The target is electron transfer flavoprotein regulatory factor 1 homolog.

Target sequence: MSQLRSKVISLYKHLQYLGREYPGLNGPQKFRKQIHDAFMNHKDEQDPKKIVALLAQGRYLAKEVEALYSLKKYRSVKQRYSYND

Starting antibody Fv, numbered sequentially along each chain: VH: DVQLQESGPSLVKPSQTLSLTCSVTGDFITFFYDSWIRKFPGNRLEYMGFVDFGGSPSYNPSLKSRISITRDTSKNQYYLDLNSVTTEDTATYYCANTQRGYWGQGTLVTVSA VL: DIVLTQSPATLSVTPGNSVSLSCRASQSVDVFLHWYQQKSHESPRLLIKYTEMRMSGIPSRFSGSGSGTDFTLSINSVETEDFGMYFCQQSNSVPLTFGGGTKLEIK

Computed backbone of the complex, before any changes:
């Protein structure tokens, strides 16, 4: 369905955006490649229930990466300004 | 919700290939690190390897050319093959997604003549 | 390989008391240090990921701290259900590795 296809494209773009700052040696390259390959492996999927479940998985991953980024930002600010004073 | 279950032989002879299957229910394995971990006698855990989101494997160098991890997303299963086993490969084998904390119940595999 | 050294190997505690378990990495693992509990005849249970992020359903008496190479799992007011093995695991570098474990036992 076109609504599901639009959501898939939006999620892909969001995950690729998040991957730009993924930590570690070649972190962005590794993360973004994994995302590309995962979406390409399912590009012909037509079962709406499977597509919805895959979208839910991808959104969970996005929130996990956002949480990781928030944690790293919080710890950086705390170190710099002694935030817990 | 999400369940992982190991299946395969509990006894394997030295020099043979150990083959295990992980069956996953309750979610699809697409955005999993499809992992195999083993626990030796004496409570030592070894991360054997995984298949990443895109389907590329990453293996512990200590297992090098002996290990293969593959997956079949249409069956929602992934597999461990460990070649040329010895008695030192006797362990409880787990399939897992360690990022989300999902583990199978584990299966004891004994390697003996 | 990144070696994770856990200490002490065994920690005896009376229920109600608080404990701290140590995990030291041979090189920095950033925040990519995770904690597991494993009771006899059970699968490992993920308690904390990314140093300090407690997993859903894990009691608030469990907390994680540390950075880089030195990490701590703290258990405030240990309960009888908490006895068992505790492992740290790093996901900063391949191969992924586990620590040798700390056995938490009743005093």
């Amino acid at each position: 369905m076109s609504q599901l296809r639009s959501k898939v494209i939006s999620l892909y773009k969001h995950l690729q955006y998040l991957g730009r700052e993924y930590p570690g040696l070649n972190g962005p390259q590794k993360f973004r490649k994994q995302i590309h390959d995962a979406f390409m492996n399912h590009k012909d999927e037509q079962d709406p229930k499977k597509i919805v479940a895959l979208l839910a998985q991808g959104r969970y991953l996005a929130k996990e990466v956002e949480a990781l980024y928030s944690l790293k930002k919080y710890r950086s600010v705390k170190q710099r300004y002694s935030y817990n004073d | 919700d999400v369940q992982l279950q190991e299946s395969g032989p509990s006894l394997v002879k030295p020099s043979q290939t150990l083959s295990l299957t992980c069956s996953v229910t309750g979610d699809f394995i697409t955005f999993f690190y499809d992992s195999w971990i083993r626990k030796f006698p004496g409570n030592r855990l070894e991360y054997m390897g995984f298949v990443d989101f895109g389907g590329s494997p990453s293996y512990n160098p200590s297992l090098k050319s002996r290990i293969s991890i593959t997956r079949d997303t249409s069956k929602n299963q992934y597999y461990l093959d460990l070649n040329s086993v010895t008695t030192e490969d006797t362990a409880t084998y787990y399939c897992a997604n360690t990022q989300r904390g999902y583990w199978g119940q584990g299966t004891l595999v004994t390697v003996s003549a | 390989d990144i070696v994770l050294t856990q200490s002490p190997a065994t920690l005896s505690v009376t229920p109600g008391n608080s404990v701290s378990l140590s995990c030291r990495a041979s090189q920095s693992v950033d925040v990519f240090l995770h904690w597991y509990q494993q009771k006899s005849h059970e699968s490992p249970r993920l308690l904390i990921k990314y140093t300090e992020m407690r997993m859903s359903g894990i009691p608030s008496r469990f907390s994680g701290s540390g950075s880089g190479t030195d990490f701590t799992l703290s258990i405030n007011s240990v309960e009888t259900e908490d006895f068992g093995m505790y492992f740290c695991q790093q996901s900063n570098s391949v191969p992924l590795t586990f620590g040798g474990g700390t056995k938490l036992e009743i005093k």

Every structure and every shift in binding described here is predicted, not measured.

Would you keep the VH Asp27→Leu + VH Arg100→Leu variant or drop it?

Result: Drop it; predicted binding suffers, and the starting design remains the baseline. In CDR-H1, Asp27 hydrogen-bonds to target Gln57, whereas leucine can only rest against it. In CDR-H3, Leu100 retains arginine's contact with target Tyr60. VH Gly54 also loses its backbone hydrogen bond to target Asn41. The missing polar contacts may explain the loss, but neither change is tested alone.

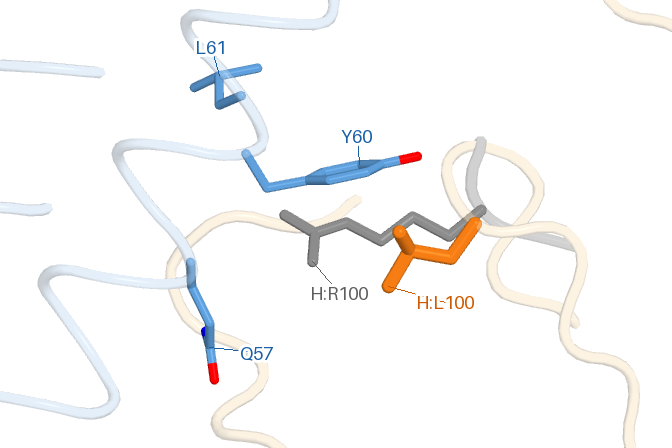
VH Arg100→Leu beside target Gln57, Tyr60 and Leu61, with the old side chain gray, the new one orange and target residues blue. Dashes in these pictures mark polar contacts in a single prediction; only those that persist from model to model count as bonds in the text.

Gain, loss or no change from VH Phe31→His?

Result: A large predicted loss. This CDR-H1 phenylalanine lies against target Ala38, Phe39, Gln57, Gly58 and Leu61, a mostly nonpolar helical surface. With histidine, the antibody cannot be placed reliably. A polar ring probably pays too much to shed its water here.

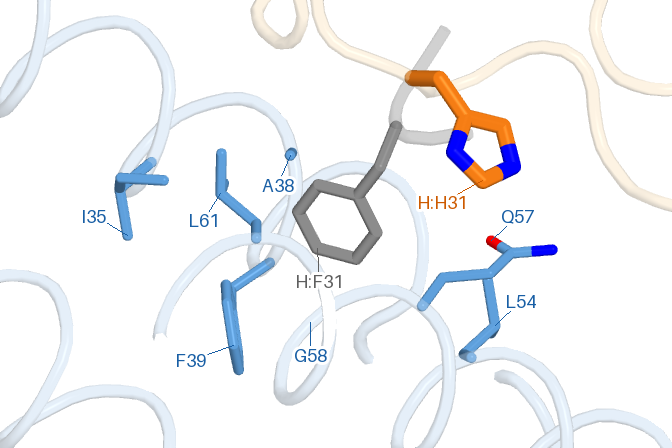
VH Phe31→His among target Ala38, Phe39, Gln57 and Leu61.

In which direction does VH Phe28→Asp + VH Phe31→Leu push binding?

Result: Steeply downward, by prediction. In the baseline, VH Phe28 touches target Lys50, Ala53 and Leu54. The variant removes two aromatic rings from CDR-H1 and introduces a charge. No dependable complex emerges, so contacts cannot divide the blame.

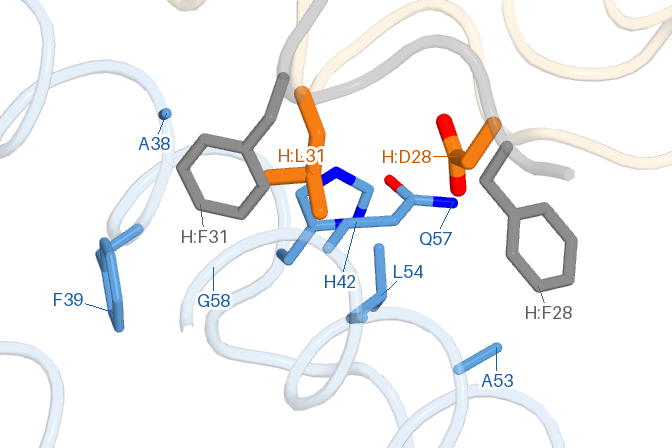
VH Phe28→Asp + VH Phe31→Leu near target Phe39, Ala53, Leu54 and Gln57.

True or false: VH Thr30→Ala + VL Tyr50→Arg would boost affinity.

Result: False; computed affinity falls sharply. Thr30 in CDR-H1 meets target His42 and Leu54, while Tyr50 in CDR-L2 covers target Glu64 and Leu68. Arginine might seem a partner for that glutamate, yet the variant finds no convincing fit. Lost packing at either site could be responsible.

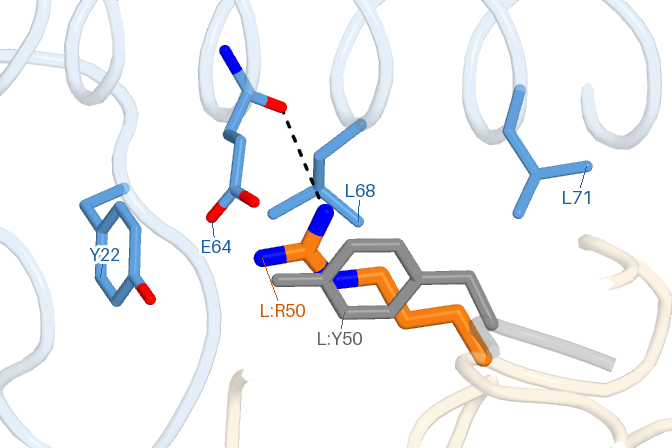
VL Tyr50→Arg near target Tyr22, Glu64, Leu68 and Leu71.

Is VH Asp52→Ala + VL Thr51→Ser an upgrade over the baseline?

Result: No, it's a predicted downgrade. Alanine in CDR-H2 still touches target Gln34, but serine in CDR-L2 gives up threonine's faint contact with target Arg75. The backbone bond from VH Gly54 to target Asn41 also disappears, perhaps because Asp52 helps shape their shared VH loop.

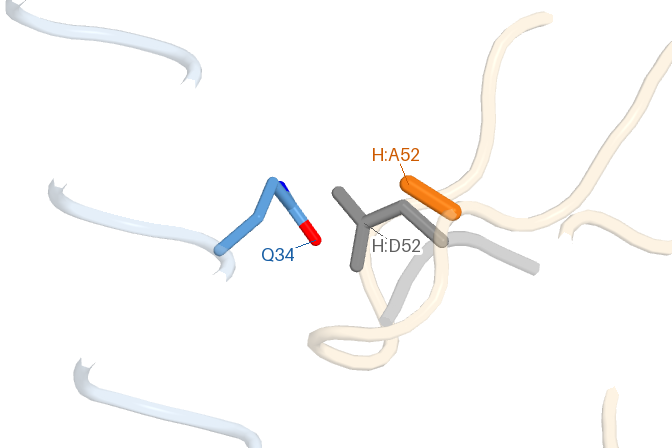
VH Asp52→Ala beside target Gln34.

Would you keep VH Arg100→Ser or drop it?

Result: Drop it; modelled binding suffers badly. Arginine's long side chain lies against target Tyr60, and with serine the binding arrangement becomes uncertain. Serine is probably too short to cover that aromatic ring.

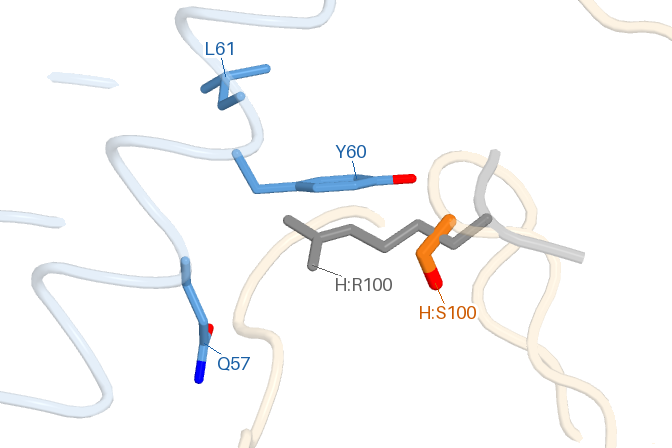
VH Arg100→Ser near target Gln57, Tyr60 and Leu61.

Gain, loss or no change from VL Tyr50→Asp + VL Glu52→Asp?

Result: A heavy computed loss. In CDR-L2, Glu52 both touches target Leu71 and forms a salt bridge with target Arg75. Aspartate keeps the charge but shortens the reach, and at VL position 50 it may repel target Glu64. Both explanations are tentative, since the variant yields no trustworthy structure.

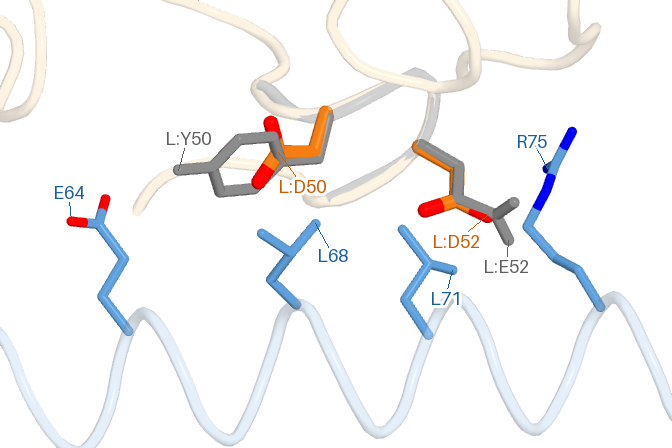
VL Tyr50→Asp + VL Glu52→Asp laid onto the baseline's pose, with target Glu64, Leu68, Leu71 and Arg75.

In which direction does VH Phe53→Tyr + VH Gly54→Thr push binding?

Result: Far downward in the prediction. In CDR-H2, Phe53 nestles against target Gln34, Ile35 and Leu61, and the Gly54 backbone bonds to target Asn41. The variant's placement is unresolved. A buried hydroxyl could be costly, as could a branched residue where the loop had glycine's freedom.

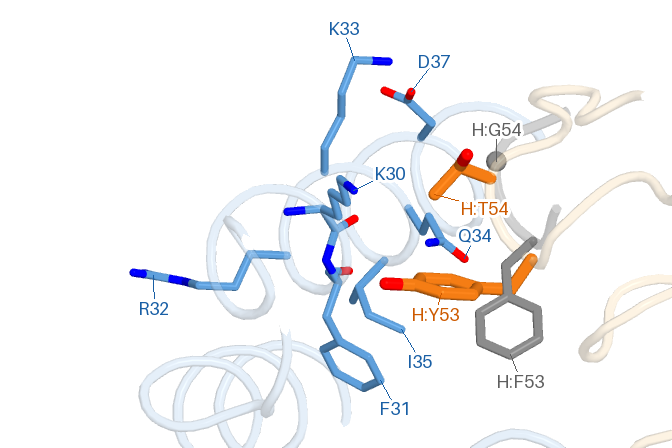
VH Phe53→Tyr + VH Gly54→Thr laid onto the baseline's pose, with target Phe31, Gln34, Ile35 and Asp37.

True or false: VH Tyr33→Thr + VL Asn92→Tyr would boost affinity.

Result: True, predicted affinity goes up, and both changes enter the baseline. Threonine in CDR-H1 gives up tyrosine's hydrogen bond to target Gln34. Tyr92 in CDR-L3 just grazes target Gly24, where asparagine had no lasting contact. Elsewhere, VH Ser56 gains a hydrogen bond to target Lys33. The loops may settle differently, but the contacts neither fully explain the gain nor assign it to one change.

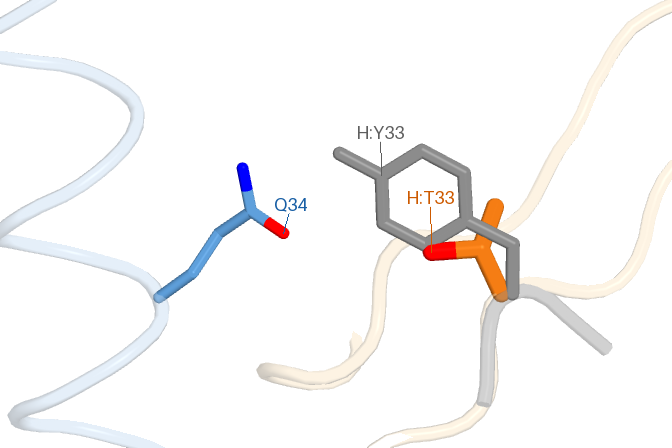
VH Tyr33→Thr beside target Gln34.

Is VH Thr30→Val an upgrade over this baseline?

Result: Yes, it's a predicted upgrade, and it is carried forward. Valine has threonine's branched shape, with a methyl replacing the hydroxyl. It still meets target His42 and Leu54. Threonine's hydrogen bond to target Gln57 gives way to one from the backbone, and the backbone of VH Phe31 now bonds there too. A nonpolar side chain plausibly sits more comfortably against the target leucine.

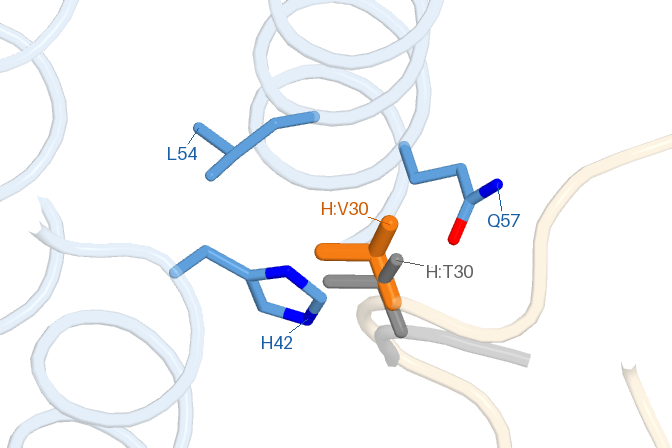
VH Thr30→Val with target His42, Leu54 and Gln57.

Would you keep VH Val30→Gly or drop it?

Result: Drop it; binding is expected to weaken. Glycine makes a backbone hydrogen bond to target His42 but loses valine's packing and its bond to target Gln57. VH Phe31 also parts from target Leu61, and VH Phe53 from target Ala38, suggesting that valine helps seat these rings.

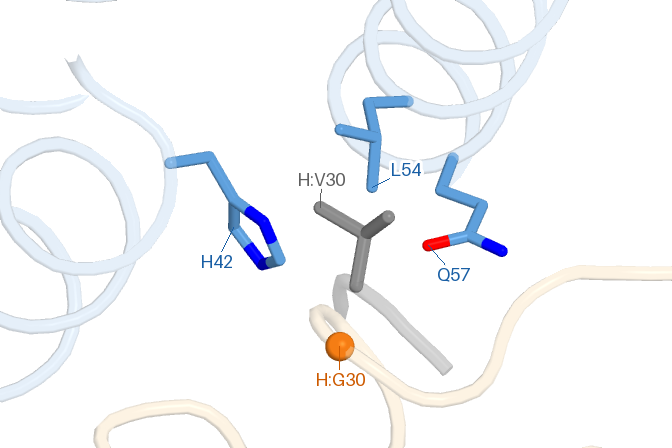
VH Val30→Gly with target His42, Leu54 and Gln57.

Gain, loss or no change from VH Phe53→Leu + VH Gly54→Val?

Result: A large loss in modelled binding. The baseline ring reaches target Phe31, Gln34, Ile35, Ala38 and Leu61; of these, leucine keeps only Gln34. Valine touches target Asp37 and Ala38 but lacks glycine's bond to target Asn41. Being hydrophobic is apparently not enough in this loop, where shape also seems to matter.

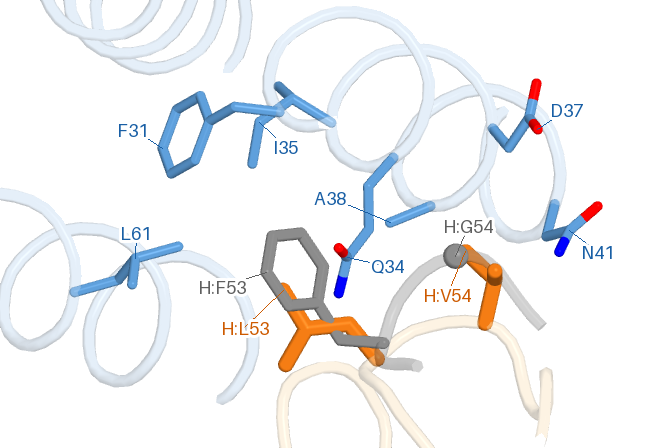
VH Phe53→Leu + VH Gly54→Val among target Gln34, Ile35, Ala38 and Asn41.

In which direction does VH Phe28→Trp + VL Asp30→Ala push binding?

Result: Downward, as computed. Tryptophan keeps phenylalanine's contacts and adds target His42, but alanine in CDR-L1 removes the salt bridge to target Lys72. VH Asp27 and VH Phe31 also lose hydrogen bonds to target Gln57. The extra aromatic surface seems not to repay these losses.

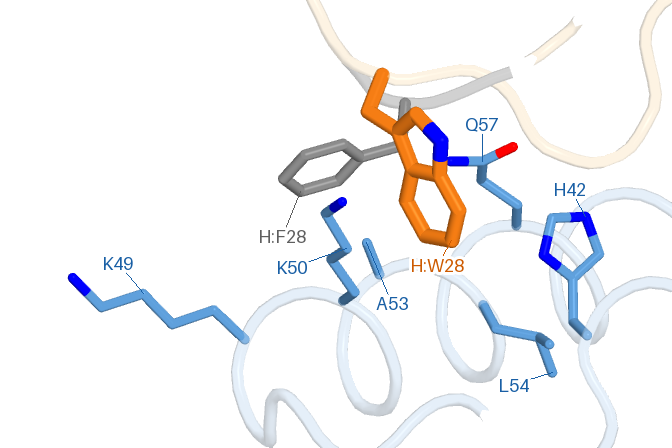
VH Phe28→Trp near target His42, Lys50, Ala53 and Gln57.

True or false: VH Phe28→Arg would boost affinity.

Result: False; predicted affinity stays about level, and the baseline stands. Arginine leaves target Lys50, Ala53 and Gln57 to lie against target Tyr60. The salt bridge from VL Lys49 to target Glu64 goes, while VL Glu52 and VL Tyr92 gain packing on target Arg75 and Gly24, respectively. Gains and losses appear to cancel.

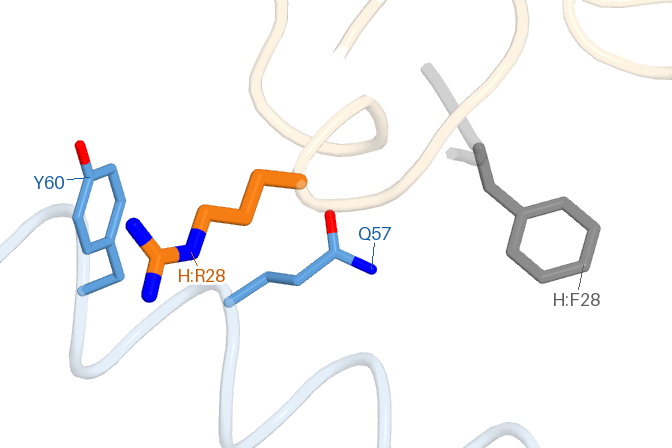
VH Phe28→Arg with target Gln57 and Tyr60, the old binder laid onto the new pose.

Is VH Asp52→Glu + VL Tyr92→Phe an upgrade over the baseline?

Result: No, it's a computed downgrade. The longer acid still touches target Gln34, and neither ring at VL position 92 holds a steady contact. Hydrogen bonding to target Gln34 shifts from VH Phe53 to VH Gly54 and Ser56, and VH Asp27 releases target Gln57. This suggests a less favorable seating, though the cause is unclear.

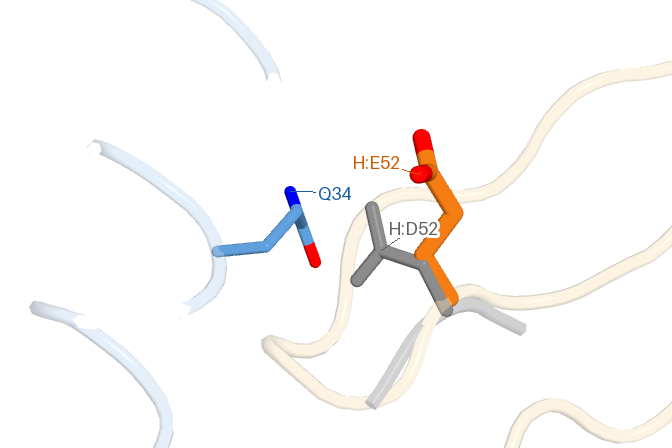
VH Asp52→Glu beside target Gln34.

Would you keep VH Phe28→Val + VH Gly54→Asn or drop it?

Result: Drop it; predicted binding suffers greatly. Valine keeps target Ala53 but no longer reaches target Lys50. Asparagine bonds to the target backbone at Gln34 and Ala38, while glycine's bond to target Asn41 and the VH Phe53 bond to target Gln34 vanish. New hydrogen bonds need not help when they displace existing ones.

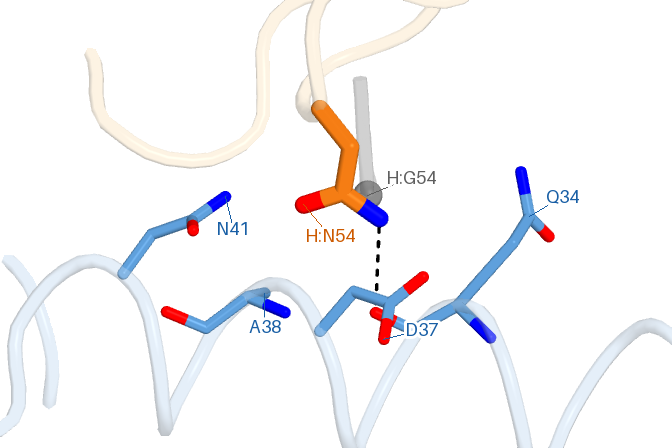
VH Gly54→Asn among target Gln34, Asp37, Ala38 and Asn41.

Gain, loss or no change from VH Phe31→Leu + VL Met53→Leu?

Result: Essentially no predicted change, so the baseline stays. VH Leu31 holds target Leu54 and Gln57 but gives up the ring's other contacts. In CDR-L2, leucine covers target Ala67 and Leu71 as methionine does. The thinner packing does not explain the level outcome; leucine may suffice in VH, or the VL change may compensate.

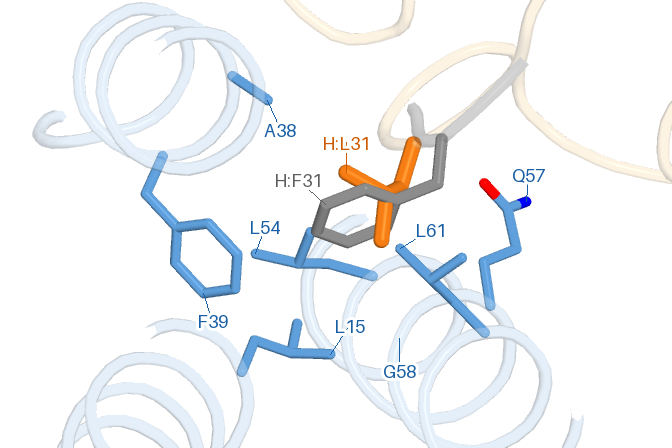
VH Phe31→Leu among target Phe39, Leu54, Gln57 and Leu61.

In which direction does VH Phe31→Leu + VH Arg100→Pro push binding?

Result: Sharply downward, by prediction. Here leucine retains only its backbone bond to target Gln57, and proline scarcely reaches target Tyr60, although VH Phe32 gains contact there. Since the same leucine is tolerated in the previous variant, suspicion falls on the short, rigid proline, which is not tested alone.

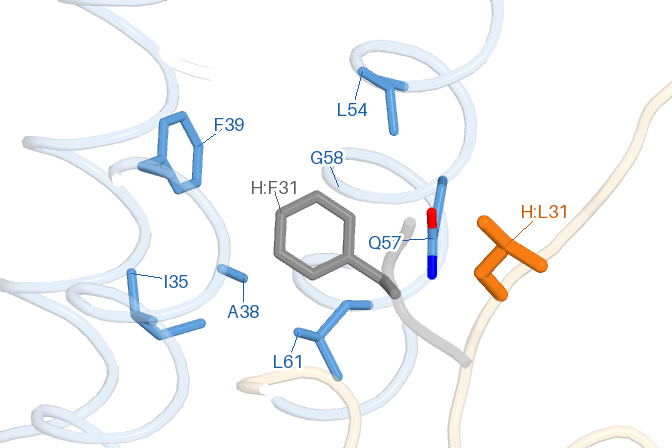
VH Phe31→Leu near target Ile35, Phe39, Leu54 and Gln57.

The best design overall carries VH Thr30→Val + VH Tyr33→Thr + VL Asn92→Tyr. It is predicted to bind far better than the start, with a confidently modelled interface.

Final sequence: VH: DVQLQESGPSLVKPSQTLSLTCSVTGDFIVFFTDSWIRKFPGNRLEYMGFVDFGGSPSYNPSLKSRISITRDTSKNQYYLDLNSVTTEDTATYYCANTQRGYWGQGTLVTVSA VL: DIVLTQSPATLSVTPGNSVSLSCRASQSVDVFLHWYQQKSHESPRLLIKYTEMRMSGIPSRFSGSGSGTDFTLSINSVETEDFGMYFCQQSYSVPLTFGGGTKLEIK

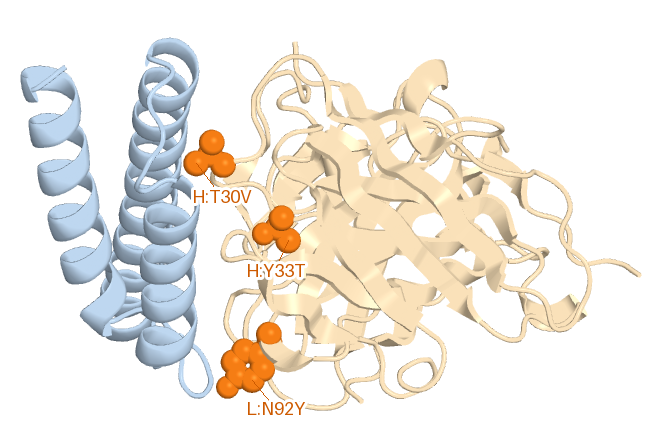
The final complex, with the target pale blue, the binder pale orange and side chains that differ from the start as orange spheres.

What, then, does this target want from a binder? The predictions favor a nonpolar core against its helices: valine at VH 30 on target His42 and Leu54, and phenylalanines at VH 31 and 53 around target Ala38 and Leu61. Leucine can serve at VH 31 in some company. They also favor glycine at VH 54, bonded to target Asn41, a long side chain such as arginine at VH 100 on target Tyr60, and CDR-H1 hydrogen bonds to target Gln57. VH Thr33 and VL Tyr92 help as a pair despite making little direct contact.

On VL, the favored design sets Tyr50 against target Leu68 and Met53 against target Ala67 and Leu71. VL Asp30, Lys49 and Glu52 supply opposite charges for target Lys72, Glu64 and Arg75, respectively.

The predictions argue against histidine at VH 31, glycine at VH 30 and serine at VH 100. Replacing VH Asp52, Phe53 or Gly54, or VL Tyr50, also looks risky, though that evidence comes only from paired changes.